The target was aminodeoxychorismate lyase from the Microgenomates group: MELELAAKKAGLTQVEIITLASIIERESKGGKDSPIIAGILLKRWREGWPLQADATVQYALANQRNSMGKDWQEVDWWPTKLTKDDLKINSPYNTYQYKGLPPGPICNPGLASIEAIIYPQETDYWFYLSNSQGKIHYAKTAEEHSENIEKYLK

The starting nanobody, numbered sequentially rather than by an antibody scheme, was: QVQLQESGGGLVQPGGSLRLSCAASGDISRMDSVGWYRQAPGHQRELVAVKLLGGRTEYTESVKGRFTISRDNARKMVYLQMNSLKPEDTAVYYCNALQVFGRSTVGDYDNYWGQGTQVTVSS

Computed backbone of the complex, before any changes:
Amino acid sequence: MELELAAKKAGLTQVEIITLASIIERESKGGKDSPIIAGILLKRWREGWPLQADATVQYALANQRNSMGKDWQEVDWWPTKLTKDDLKINSPYNTYQYKGLPPGPICNPGLASIEAIIYPQETDYWFYLSNSQGKIHYAKTAEEHSENIEKYLK
Amino acid sequence: QVQLQESGGGLVQPGGSLRLSCAASGDISRMDSVGWYRQAPGHQRELVAVKLLGGRTEYTESVKGRFTISRDNARKMVYLQMNSLKPEDTAVYYCNALQVFGRSTVGDYDNYWGQGTQVTVSS
Repeated sequence: MELELAAKKAGLTQVEIITLASIIERESKGGKDSPIIAGILLKRWREGWPLQADATVQYALANQRNSMGKDWQEVDWWPTKLTKDDLKINSPYNTYQYKGLPPGPICNPGLASIEAIIYPQETDYWFYLSNSQGKIHYAKTAEEHSENIEKYLK
Repeated sequence: QVQLQESGGGLVQPGGSLRLSCAASGDISRMDSVGWYRQAPGHQRELVAVKLLGGRTEYTESVKGRFTISRDNARKMVYLQMNSLKPEDTAVYYCNALQVFGRSTVGDYDNYWGQGTQVTVSS
């Protein structure tokens, strides 16, 4: 199936695909997780839930540092640690504060991430997290997700 | 910090109705779930109803069709409409709000509870 035809059948524009794929690129290490995470993000978007993607906050912070005249040559342009206060950053990219897609892509996505958005896996999950070894743990509810946080991130 | 305060409990005859209210001191629009739990004497606290972000609701089986949870984000309120009350509904009812954060480098949650309101259904 041609990419443009698949995108149209899914009801997505090329800009929407690239934007969502850029989030997948930063949130997933690939493999079987990318289509599942894509399914979660698409479901959240269609149901009017905020995406709540940490990568969009990381991008907003990096963007703020750049617009404040900081040297792009600094190591660790992309903040790898976030605090709860970071999730409050005032930016149209912040998917914790705003529903819908960010204004544009947050990186240049690879083909696998683009394909994950075009061919997402349907899922009952609404939440995901990655442990320190990169393994993704999914949850259907905020309560299950908080249990995953306790088990795998604390 | 969000503080939750329940009201609307009281004494009611079987078959009666009550509406519980939960006032929040802060913004609840970003809570990933809001809900009601109850605890009868000698029993563990149990879920009654939860309203998830995105509008999905879940109820414990014994209250389905009789209780309705709702939220009003603008007024910072969570409600529980309780109809066709039975003696087994007698308990302290607690308001709950849960917000979860982060995917990998931030992992936290805020779990807020009210102090409870007594509901008594007596013959």

Every structure and effect described here came from computational prediction, not measurement.

The first mutant, Leu98Trp, was predicted to reduce affinity sharply. Leu98, in the binder's CDR3 loop, had rested against Ala142 and Glu143 on a target helix. With tryptophan there, the binder could not be placed on the target with confidence. The large indole ring may simply have had no room, and the starting design was kept.

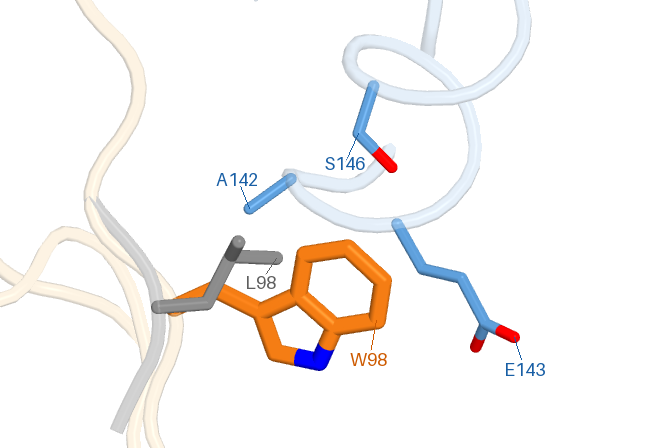
Leu98Trp, with the old side chain in gray, the new one in orange, and target residues Ala142, Glu143 and Ser146 in blue. Throughout, dashed lines are the polar contacts of just the one model drawn; the text follows the consensus of the predictions, so the two can differ.

Against the starting design, Leu52Ser + Val106Ile came out stronger in predicted binding. In CDR2, serine settled against the target's Trp49, which leucine had only grazed. In CDR3, isoleucine kept valine's contacts with target Leu82 and Thr83 and, being one carbon larger, also reached Lys84 and Leu87. New hydrogen bonds linked binder Gly102 to target His145, and binder Ser104 and Thr105 to target Asp54. Either mutation could have driven the gain, and both were carried forward.

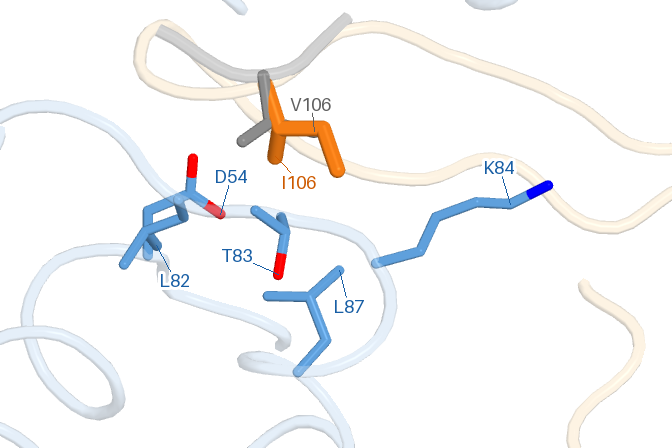
Val106Ile beside target residues Asp54, Leu82, Thr83, Lys84 and Leu87.

With Ser52Thr in place, the binder was predicted to engage the target better than the best design so far. Both side chains lay against the target's Trp49, so the contacts did not explain the difference. Threonine's extra methyl group may have fitted the ring more snugly or steadied CDR2. The mutation was kept.

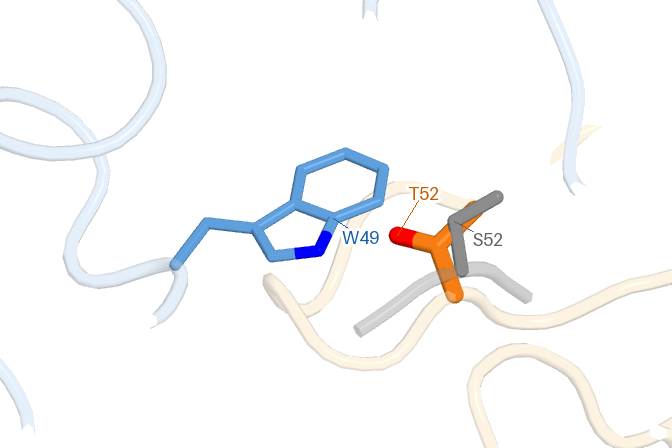
Ser52Thr next to the target's Trp49.

Put simply, Thr52Asn + Val100Ala made the modelled binder stick far less tightly. Asparagine still touched target Trp49. In CDR3, however, alanine reached only target Ala142 and His145, whereas valine had also covered Phe127 and Ser146. Binder Arg30 lost a hydrogen bond to target Gln97 as well. An underfilled hydrophobic patch was a plausible cause, though the two mutations were not separated, and neither was kept.

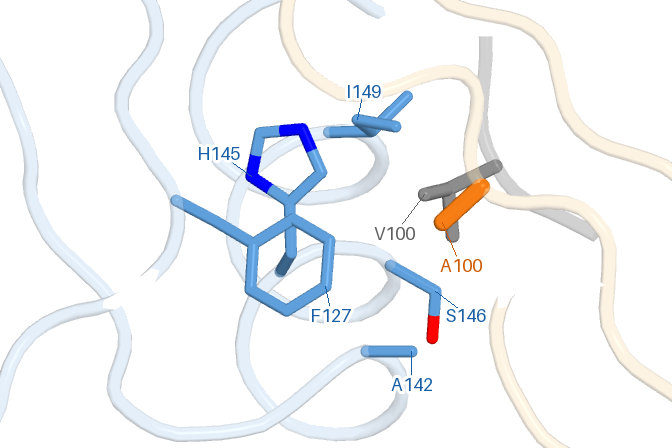
Val100Ala with target residues Phe127, Ala142, His145, Ser146 and Ile149.

Introducing Arg30Asn gave looser predicted binding. Arg30, in the binder's CDR1, had lain against the target's Gln97 and hydrogen-bonded to both its side chain and its backbone. Asparagine, apparently too short to span the gap, made no lasting contact. The salt bridge from binder Arg56 to target Glu47 also disappeared, and Arg30 stayed.

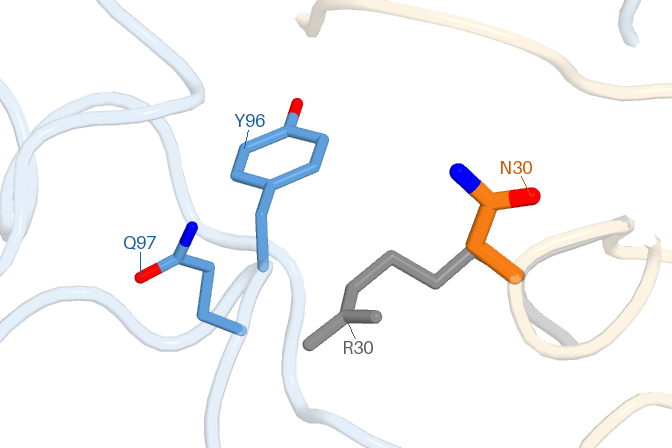
Arg30Asn near the target's Tyr96 and Gln97.

The mutant Arg30Gln + Ser104Gln was classed as strongly reducing computed affinity. Gln30 gave up the hold on target Gln97 and merely brushed Tyr96. In CDR3, Gln104 traded serine's packing against target Ser130 for hydrogen bonds involving target Glu27 and Asp54, while binder Leu53 came away from target Trp49. The new bonds seemingly could not offset the losses, and the pair was discarded.

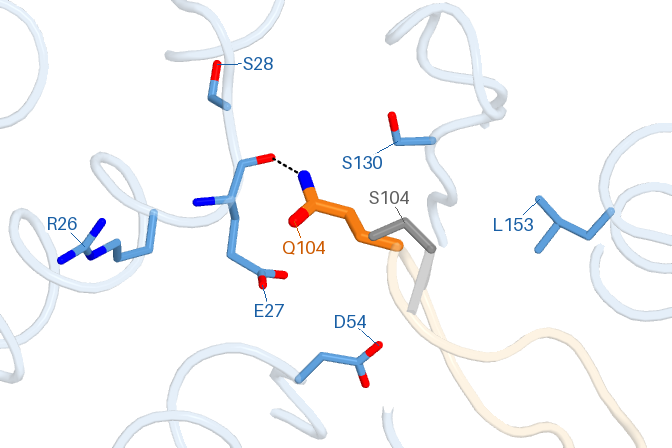
Ser104Gln among target residues including Glu27, Asp54 and Ser130.

Compared with the best design so far, Arg56Phe was predicted to bind far more weakly. This CDR2 arginine had formed a salt bridge with target Glu47 while leaning on Trp126. Phenylalanine, with no charge to offer, met target Thr141 instead, and binder Val100 lost touch with target Ala142 and Ser146. That suggested the arginine helped position the binder as a whole, and it was retained.

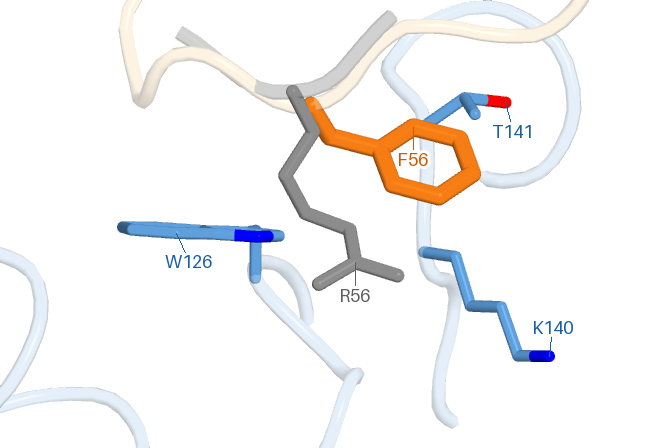
Arg56Phe with target residues Trp126, Lys140 and Thr141, the old binder laid onto the new pose.

With Ser104Thr + Asp108Met in place, modelled engagement of the target was far worse than for the best design so far. Asp108, in CDR3, had made salt bridges to the target's Lys84 and Lys154. Neutral methionine lay against target Thr83 and Lys84 but could replace neither bridge. Binder Thr104, meanwhile, lost serine's contact with target Ser130. The missing charge probably mattered, although both mutations may have contributed, and both were dropped.

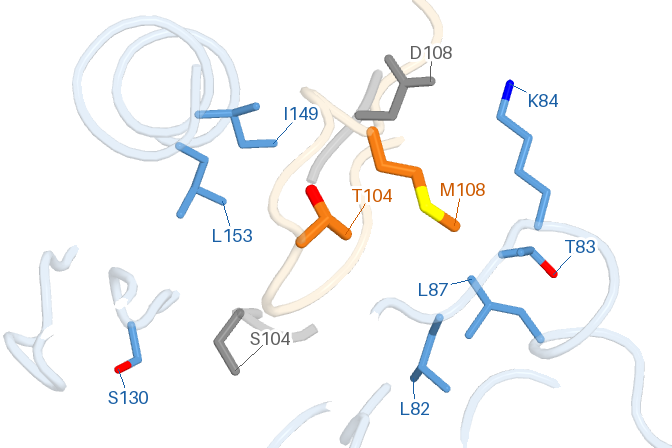
Ser104Thr + Asp108Met with target residues including Thr83, Lys84, Ser130 and Leu153.

In short, Val100Phe + Tyr109Phe was predicted to make the binder stick more tightly. In CDR3, Phe100 kept valine's contacts with target Phe127, Ala142, His145 and Ser146 and extended to Ile149. Binder Phe109 still lay on target Ser146 and Ile149, but without tyrosine's hydroxyl it lost the hydrogen bond to Glu150. Fuller nonpolar packing along this helix may have outweighed that loss. Neither mutation was tested alone, and they went forward together.

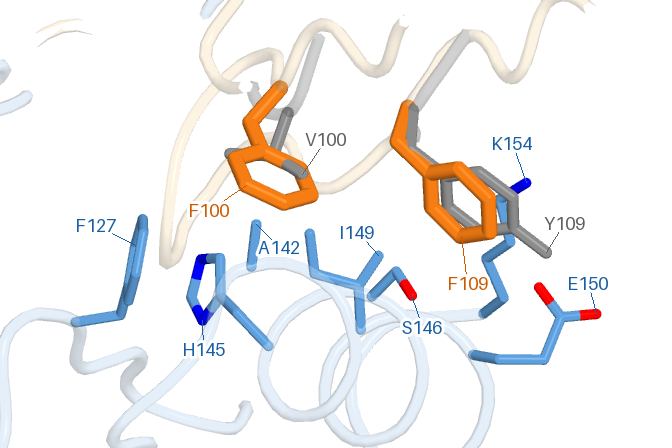
Val100Phe + Tyr109Phe with target residues including Phe127, His145, Ser146, Ile149 and Glu150.

Adding Arg56Gln + Ile106Phe loosened predicted binding. Gln56 stayed against target Trp126 but lacked arginine's salt bridge to Glu47 and its contact with Trp49. Phe106 touched the same target residues as isoleucine, Leu82, Thr83 and Lys84, so its extra bulk found no new partner. The result was consistent with a need for positive charge at binder position 56, without isolating it. Neither mutation was adopted.

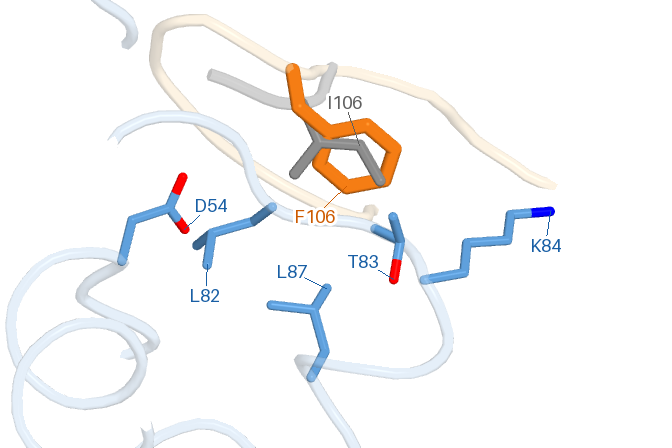
Ile106Phe beside target residues Asp54, Leu82, Thr83, Lys84 and Leu87.

The mutant Leu53Phe + Asp110Trp showed a large drop in computed affinity. In CDR2, phenylalanine covered target Trp49 and Pro50 as leucine had, and its backbone added a hydrogen bond to Trp49. In CDR3, tryptophan replaced a salt bridge to target Lys84 with a glancing contact. Binder Arg56 also lost its bridge to target Glu47. The broken charge pairs offered a likely explanation, and the mutant was set aside.

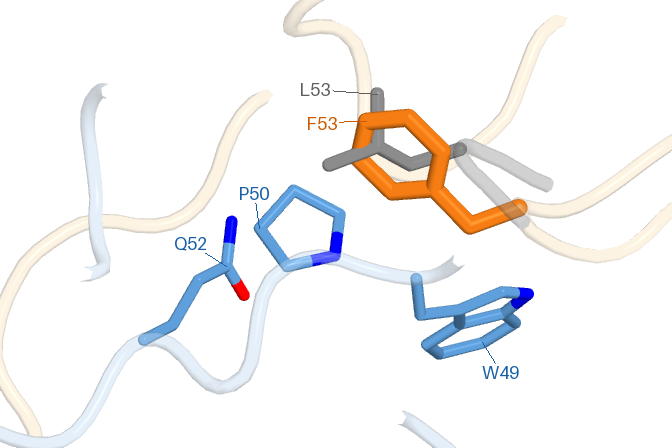
Leu53Phe with the target's Trp49, Pro50 and Gln52.

Next to the best design so far, Ser33Ala + Phe101Ile was far weaker in predicted binding. Position 33, in CDR1, only skimmed target Ala142 with either side chain. In CDR3, Phe101 had spanned target Lys84 and Leu87, but isoleucine reached just the lysine, and binder Asp108 lost its packing and salt bridge there. The aromatic ring may have helped organize this corner of the interface, though the paired change left that uncertain. Both original residues stayed.

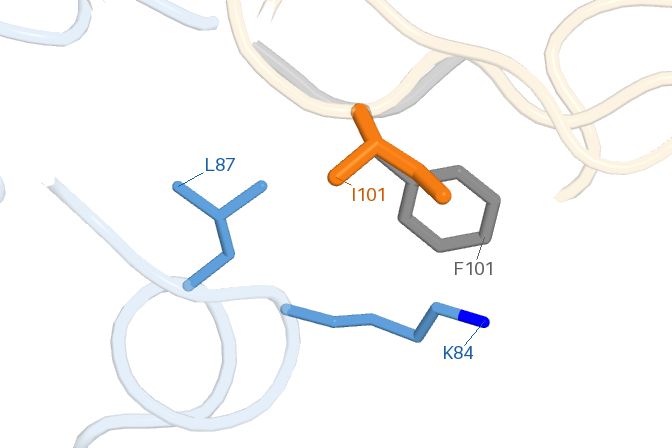
Phe101Ile with the target's Lys84 and Leu87.

With Asp108Tyr in place, the binder was expected to engage the target far less well than the best design so far. Tyrosine still rested on target Lys84, but the salt bridges to Lys84 and Lys154 were gone, and binder Ile106 slipped off Lys84 too. This single mutation gave more direct evidence that a small acidic residue suited the two lysines, and Asp108 remained.

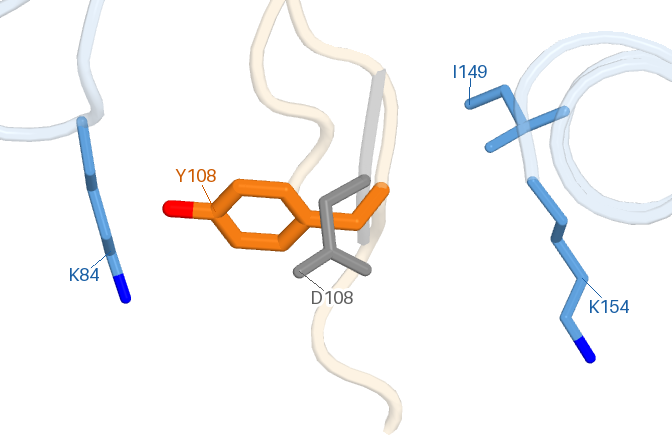
Asp108Tyr with target residues Lys84, Ile149 and Lys154.

Put plainly, Gly54Ser + Phe100Leu left the modelled binder clinging much less tightly. In CDR2, serine pressed on target Trp49, which glycine had hardly touched. Leu100 kept most of phenylalanine's contacts but fell short of target Ile149. Binder Arg103 and Thr105 also lost hydrogen bonds to the target backbone, at Tyr128 and Leu82 respectively. Crowding at position 54, thinner packing at position 100, or both could have been responsible, and neither change was kept.

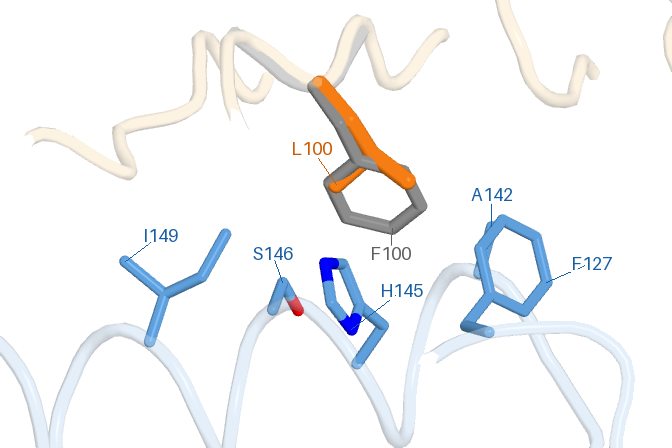
Phe100Leu with target residues Phe127, Ala142, His145, Ser146 and Ile149.

Introducing Gly54Leu led to far looser predicted binding. The binder's glycine had sat at the very edge of contact with target Glu47 and Trp49, and the leucine mutant yielded no reliable bound arrangement to inspect. There may have been no space for a side chain, or CDR2 may have needed a backbone shape that glycine adopts most easily. Gly54 was retained.

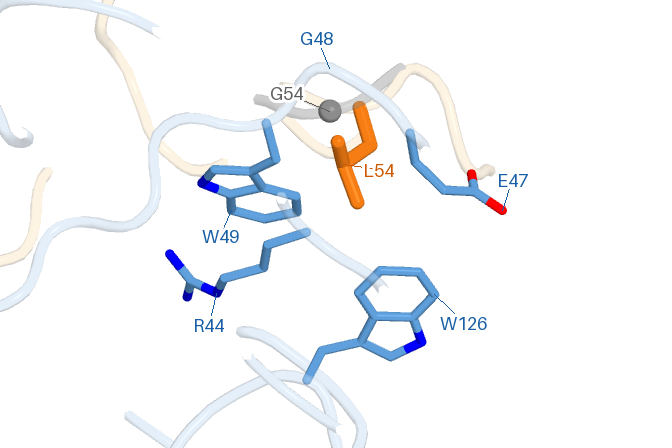
Gly54Leu with target residues Arg44, Glu47, Gly48, Trp49 and Trp126.

The mutant Phe101Asp + Asp108Thr was predicted to reduce affinity severely. It removed both the ring that had rested on target Lys84 and Leu87 and the charge that had paired with Lys84 and Lys154. No trustworthy complex emerged, so the new contacts were unknown. Moving the acid to binder position 101 apparently did not compensate, and the pair was rejected.

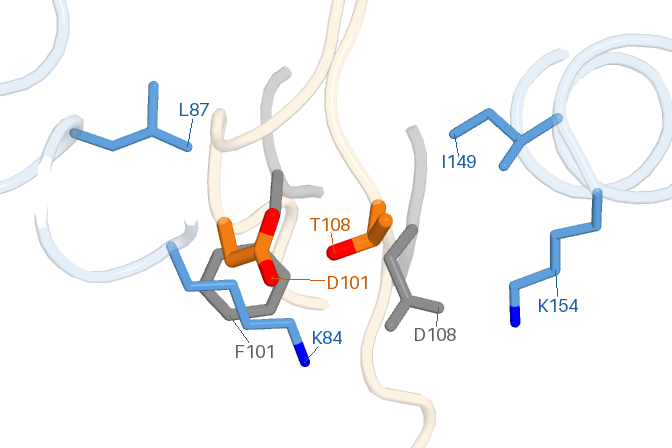
Phe101Asp + Asp108Thr, laid onto the earlier design's pose, with target residues Lys84, Leu87, Ile149 and Lys154.

The best design overall carried Leu52Thr + Val100Phe + Val106Ile + Tyr109Phe. Its interface was modelled with confidence, and it was predicted to bind far better than the starting nanobody. Its sequence was: QVQLQESGGGLVQPGGSLRLSCAASGDISRMDSVGWYRQAPGHQRELVAVKTLGGRTEYTESVKGRFTISRDNARKMVYLQMNSLKPEDTAVYYCNALQFFGRSTIGDFDNYWGQGTQVTVSS

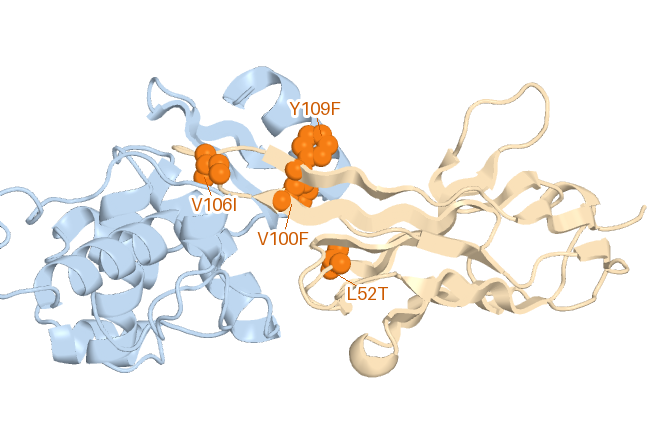
The whole final complex, with the target in pale blue, the binder in pale orange, and side chains that differ from the start as orange spheres.

Taken together, the predictions favored a binder whose CDR3 combined hydrophobic packing with matched charges. Phenylalanines at binder positions 100 and 109 covered the target helix around Ser146 and Ile149, while binder Phe101 and Ile106 lay along the target stretch from Leu82 to Leu87. These preferences all came from paired mutations. The target's Lys84 and Lys154 called for acidic partners, most clearly binder Asp108, with Asp110 also pairing with Lys84. Binder residues 102 to 105 supplied hydrogen bonds, notably from Arg103 to the target backbone, although that arginine was never varied.

Outside CDR3, the predictions favored long arginines at binder positions 30 and 56, reaching target Gln97 and Glu47 respectively. Around the target's Trp49, they preferred threonine at binder position 52 and glycine at 54, with Leu53 retained between them. The changes to avoid were a bulky residue at binder position 54 or 98, the loss of either of those arginines or of the acid at 108, and probably a smaller side chain at 100 or 101.